Designing a minibinder against lipoprotein LpqN

A phenylalanine on a strand of the target, lipoprotein LpqN from Micromonospora, stands out among the mostly smaller nonpolar side chains of the binding site. The site spreads across several strands, a neighboring helix and nearby loops. All structures and effects described here come from computation, and none from experiment.

Target sequence: MEALADLELTVRRTDPSPPAGRPAAACLFEMRTKTGYEANLRVEASTPETVEEARQLYRGTRGATGMNPAGAVTGVGEEAEAFTKQSTPGFKYAEYMVHARTGNLVVKVWLAVGGESYVPTSTLAAKALAVVRATQSAVPTA

Starting binder, 68 residues: MRRRRGMSEEEFEEYMEYMRENLEEVVKRMSKMPPEEREIVAAIILVFFEEFGSEEVRELFEELEARL

The two are predicted to dock like this:
């Protein structure tokens, strides 16, 4: 277990700002690294009634404002795409987001971790994909 | 050797009390959600604590959720 396993965990709020589809939910986990840097995980899941509604939701919510497309992702759904960003809001802040659809389930996972240097994209990707897979297994679908 | 318990007993108790307060608010908000949304939220939170949280915090959430 890497950075997330060692984070001091503080759940500050659930943010139910669902996308257009129904039903939907999202949770934000505000965290700190062992060295005191900011870290955040947001998980969003939507289960529109039909696969076609989910396809429309996926298309309509593609992208992430201010993040760079990082290409298609295989192995986590029928369609999936990743996004990355690195910024310096007083520390090195690396972000990874994966957006995936399987059947009528649409999942979006955003993971961002601060540090003295940028957390490698592959480290963030591995953790974010693990969360996607676990969410796909746990969220009820029709 | 005491990474999670690298805290003193007092520090750990303060952390758990803080986590209880935060999770009580989360569960309170969940109780006001439509049932389908609440079920998805619960799944997400349990996934997080199962994959990345401490056993003590996960068990606390399960205890609080059982009161819904």

The starting binder engages mainly through its second helix. Its Ile44, Ile45 and Phe48 gather around that phenylalanine, target Phe29, while its first helix touches target Val11 and Pro16. Each mutant is made from the current lead, initially this sequence, and compared with it. Mutations always refer to the binder.

With Asn22→Gln/Phe52→Leu introduced, predicted affinity falls. In the first helix, Gln22 only grazes target Thr10 and Val11, where asparagine had no steady contact. At the end of the second helix, position 52 keeps target Lys127 but trades Val131 for Leu4. The whole binder also shifts, and the loss cannot be assigned to either mutation.

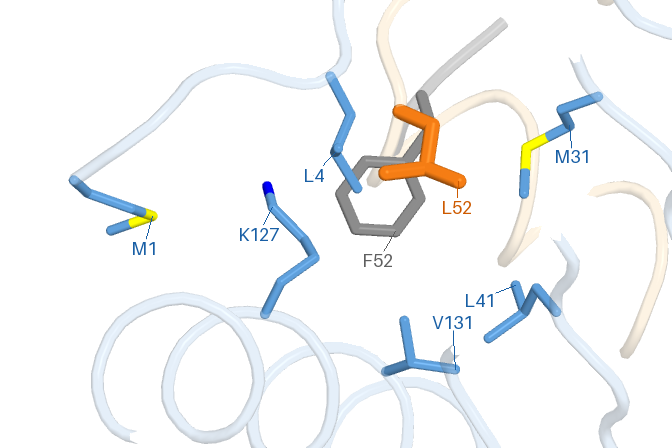
Phe52→Leu near target Leu4, Lys127 and Val131, with the old side chain in gray, the new one in orange and target residues in blue. Dashes in these pictures mark polar contacts in a single prediction; only those that persist from model to model count as bonds in the text.

After Val41→Met, the binder is predicted to bind more tightly. From the second helix, valine reaches only target Ala25, whereas methionine also lies against Pro16, Ala26 and Cys27. A longer, flexible, nonpolar side chain probably fills space that valine leaves empty. This mutant becomes the current lead.

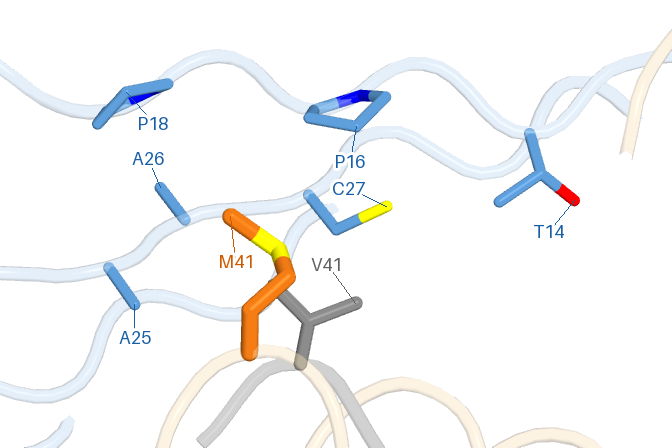
Val41→Met among target Pro16, Ala25, Ala26 and Cys27.

For the Val26→Leu/Ile44→Phe mutant, computed affinity declines sharply. Leu26, in the first helix, keeps target Pro16 but loses Thr14. Phe44 gives up target Phe29 and spreads toward Ala26, Glu44, Ala45 and Thr135, while several binder contacts along target Thr10 to Arg12 disappear. The ring may be too bulky for the middle of the interface, though either mutation could be responsible.

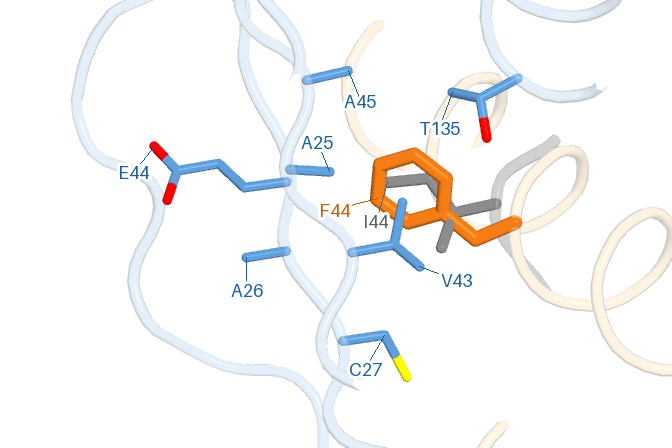
Ile44→Phe beside target Ala25, Val43, Ala45 and Thr135.

Swapping in Arg29→Lys is expected to leave an equally good binder. This first-helix arginine forms a salt bridge with target Asp15, rests on Pro16 and hydrogen-bonds to its backbone, and sits near the like charge of Arg13. Lysine preserves everything except the hydrogen bond, which therefore seems to matter little. The lead keeps arginine.

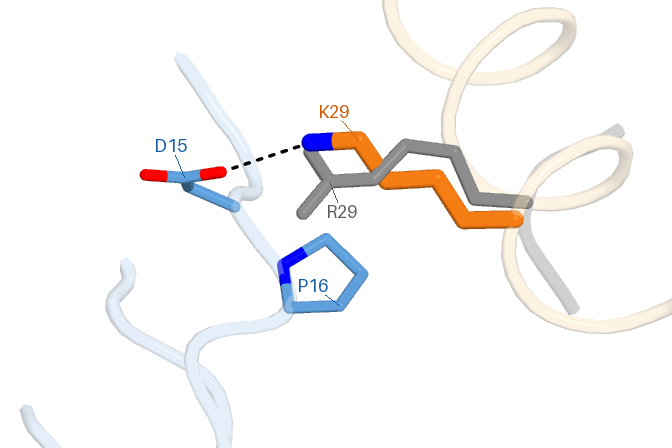
Arg29→Lys next to target Asp15 and Pro16.

Arg5→Thr appears to have little effect on predicted binding. From the binder's N-terminal loop, arginine hydrogen-bonds to the backbone of target Leu9 and touches Thr10, while threonine makes no steady contact. A flexible tail may contribute little, or new contacts with target Pro23 and Ala24 elsewhere may compensate. The mutation is not kept.

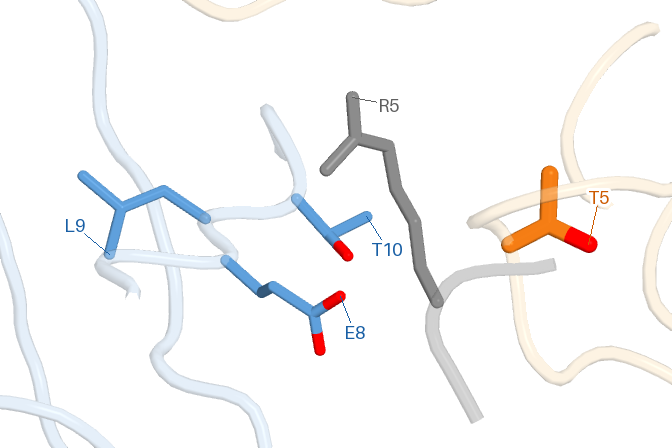
Arg5→Thr near target Glu8, Leu9 and Thr10.

With Arg29→Glu introduced, modelled affinity holds steady. Reversing the charge removes the salt bridge to target Asp15 and the contact with Pro16, leaving glutamate just brushing Thr14. The binder shifts, and its Glu36 and Glu37 meet target Pro23. The salt bridge thus looks dispensable, perhaps because water competes for it or the new pose makes up for it. The lead is unchanged.

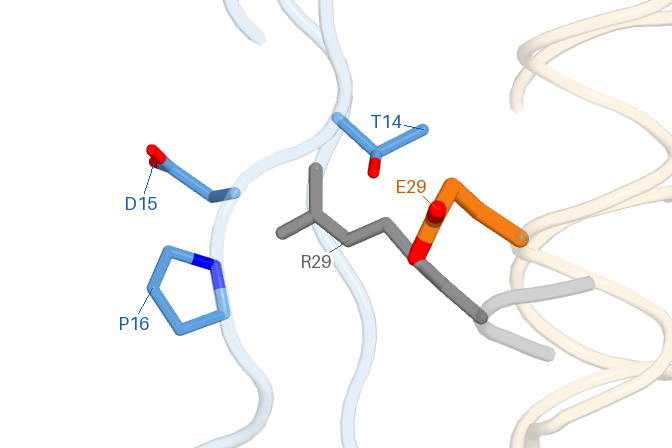
Arg29→Glu alongside target Thr14, Asp15 and Pro16.

After Phe48→Trp, the prediction is for looser binding. Phenylalanine sits among target Val11, Phe29, Met31 and Leu41. Tryptophan keeps Phe29 and Met31 and reaches Leu9, but loses Val11 and Leu41. Binder Tyr15, Met19 and Asn22 also lose contacts along target Val11 to Arg13, suggesting that the larger ring pushes the first helix away.

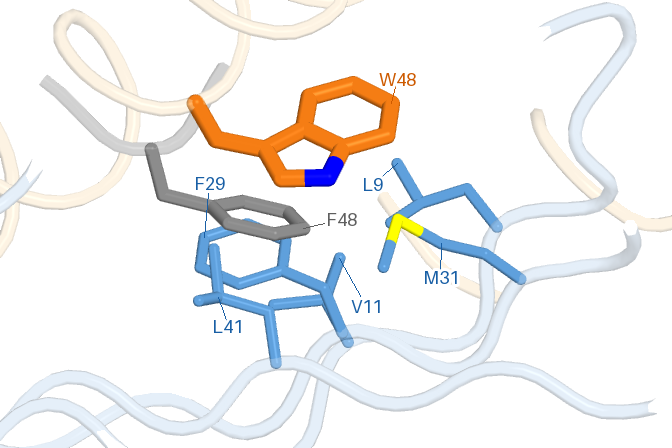
Phe48→Trp among target Leu9, Val11, Phe29, Met31 and Leu41.

For Phe52→Leu on its own, computed affinity improves. In the current lead, phenylalanine touches target Leu9 and Leu41, and leucine retains only Leu9. The gains are nearby: binder Phe48 reaches target Leu4, Phe49 reaches Val11, and Glu51 forms a backbone-to-backbone hydrogen bond with Ala3. The smaller side chain may let the target's N-terminus settle against the end of the helix. Its earlier pairing with Gln22 lacked Met41, so either difference could explain the contrast. Leu52 joins Met41 in the lead.

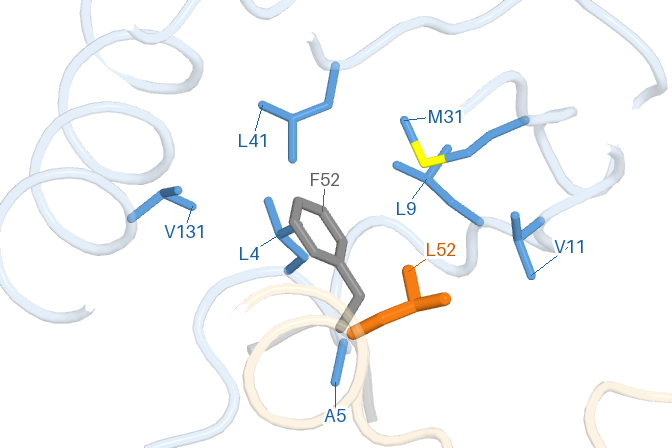
Phe52→Leu near target Leu4, Leu9, Met31 and Leu41.

Swapping in Glu50→Asn/Glu51→Asp is expected to leave a far weaker binder. Glu50 only skims target Met1 and Glu2, and asparagine has no steady contact. Glu51 hydrogen-bonds with the target backbone from Ala3 to Ala5 and lies against Leu4 and Ala134, whereas aspartate touches only Met1. Both replacements are shorter and less favorable in a helix, so they may unsettle this turn. Their effects are not separated.

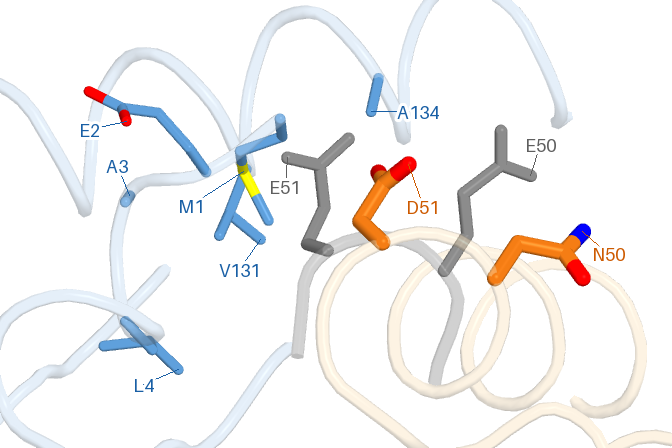
Glu50→Asn/Glu51→Asp facing target Met1 to Leu4 and Ala134.

Arg29→Ser/Glu51→Lys appears to impair predicted binding severely. No reliable bound arrangement emerges, so the new contacts cannot be described. Since position 29 tolerates both lysine and glutamate, suspicion falls on the charge reversal at 51, beside the target's N-terminus, but this remains an inference.

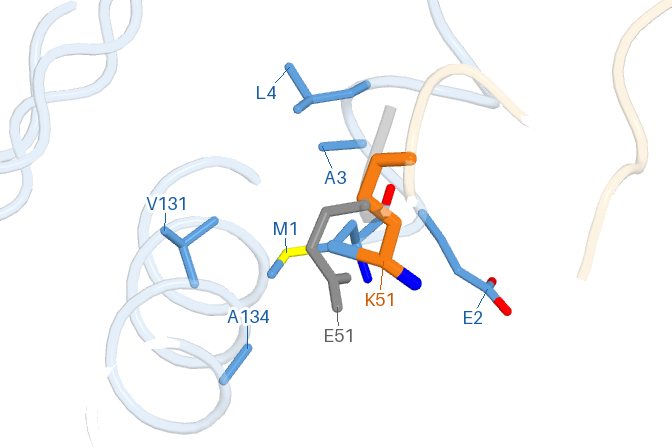
Glu51→Lys with target Met1 to Leu4, Val131 and Ala134.

With Phe49→Pro introduced, modelled affinity drops steeply. Phenylalanine rests on target Val11, and proline makes no steady contact. Proline also lacks the backbone hydrogen that a helix needs, and a distorted second helix would explain the accompanying losses: binder Ile45 leaves target Phe29, Phe48 leaves Leu4, and Glu51 loses its backbone pairing with Ala3.

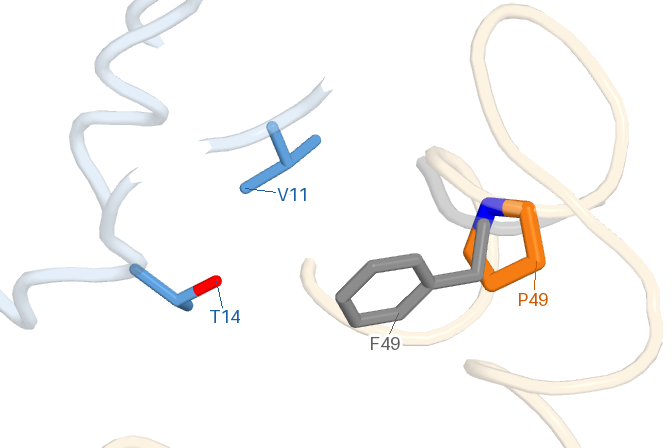
Phe49→Pro near target Val11 and Thr14.

After Arg4→Ile/Phe48→Ala, the binder is predicted to bind more tightly. Position 4, in the tail, has no steady target contact before or after. Alanine at 48 gives up target Leu4, Val11, Met31 and Leu41 and keeps only Phe29. Meanwhile binder Phe49 gains target Phe29, Met19 gains Arg12, and Glu51 trades Leu4 for Val131. Less bulk at 48 may let its neighbors seat better, which would fit the tryptophan result, but no mutant isolates the alanine. Both mutations enter the lead.

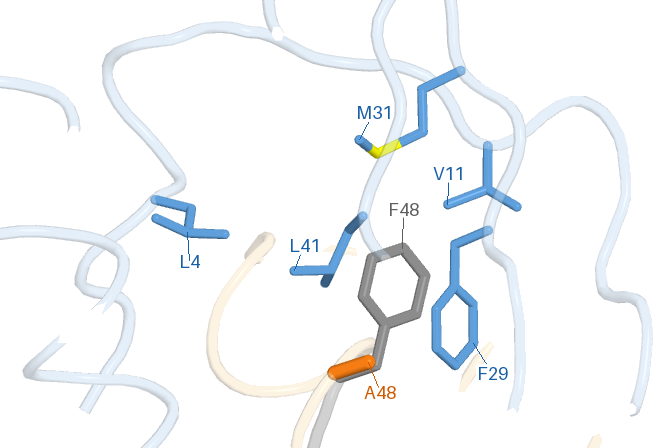
Phe48→Ala among target Leu4, Val11, Phe29, Met31 and Leu41.

For the Tyr18→Gln mutant, computed affinity holds steady. This first-helix tyrosine lies on target Arg12 and hydrogen-bonds to its backbone, and glutamine does neither. Binder Tyr15 picks up contact with Arg12, possibly covering the loss. Tyr18 stays.

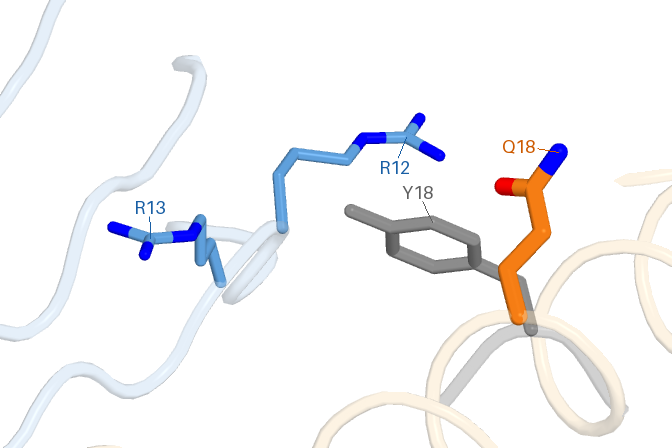
Tyr18→Gln beside target Arg12 and Arg13.

Swapping in Asn22→Tyr is expected to leave a weaker binder. Like asparagine in the current lead, tyrosine touches target Arg13 and Thr14 and hydrogen-bonds to the Thr14 backbone, and it adds a hydrogen bond to Asp15. However, binder Met19 leaves target Arg12, Leu23 leaves Thr14, and Arg29 loses its salt bridge. The ring may crowd the first helix, though the contacts alone do not settle the cause.

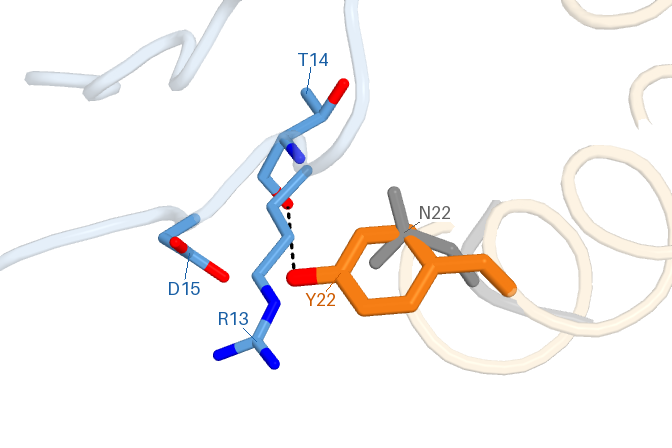
Asn22→Tyr along target Arg13, Thr14 and Asp15.

Ser54→Glu appears to leave predicted binding unchanged. In the loop after the second helix, serine hardly reaches target Val11, while glutamate lies against it and hydrogen-bonds to its backbone. The cost of ordering and partly burying a charged side chain may cancel that gain. Serine is retained.

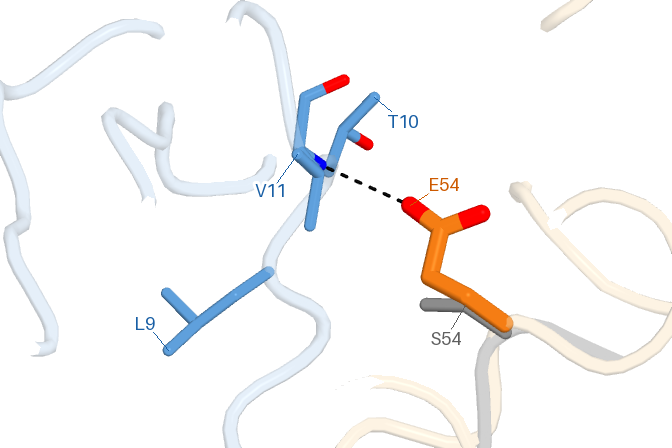
Ser54→Glu near target Leu9, Thr10 and Val11.

With Ile40→Asn introduced, modelled affinity stays about level. Early in the second helix, isoleucine contacts target Ala25, Thr47 and Val139, and asparagine exchanges this packing for a hydrogen bond to Thr47. The position seems able to use either kind of interaction. The lead keeps isoleucine.

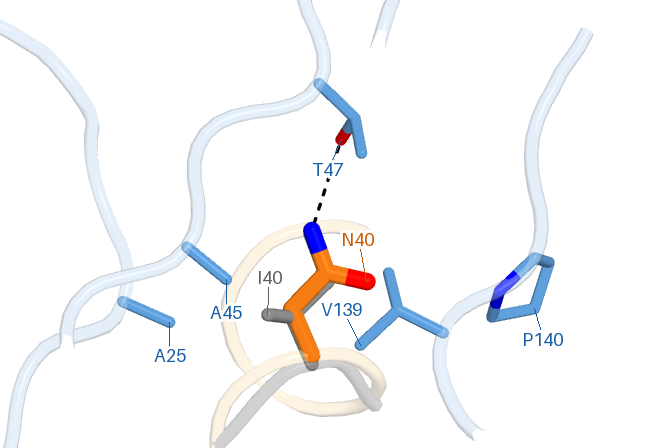
Ile40→Asn among target Ala25, Thr47 and Val139.

The best design overall carries Arg4→Ile/Val41→Met/Phe48→Ala/Phe52→Leu. Its interface is modelled with confidence, and it is predicted to bind far better than the starting binder.

Final sequence: MRRIRGMSEEEFEEYMEYMRENLEEVVKRMSKMPPEEREIMAAIILVAFEELGSEEVRELFEELEARL

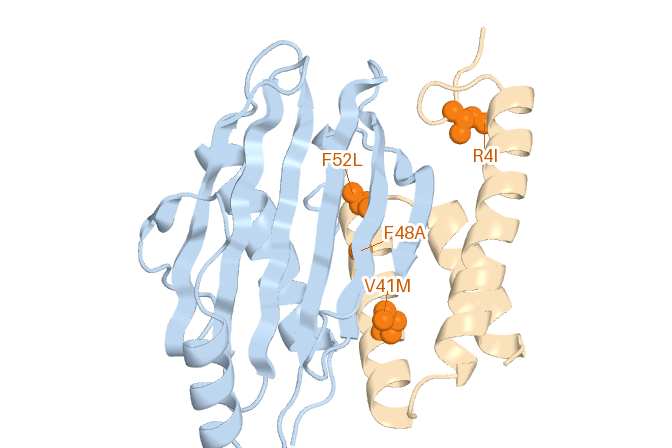
The whole final complex, with the target in pale blue, the binder in pale orange and side chains that differ from the start as orange spheres.

For this target, the predictions favor an unbroken helix with nonpolar side chains sized to the site. Binder Ile44, Ile45, Ala48 and Phe49 surround target Phe29. Position 41 benefits from methionine's reach toward target Pro16 and Ala26, and position 52 from a leucine that ends up against target Leu4, Leu9 and Met31. Glutamate at 51, beside the target's N-terminal backbone, is worth keeping, although the evidence for it, like that for Ile44 and Ala48, comes from paired mutations.

The first helix follows target Thr10 to Pro16, with a compact asparagine at 22 bonding to the backbone. Binder positions 5, 18, 29, 40 and 54 accept the substitutions tried, and an extra hydrogen bond alone brings no predicted gain. The predictions argue against proline at 49, tryptophan at 48 and tyrosine at 22, and suggest caution with larger residues at 26 and 44 or changes at 50 and 51.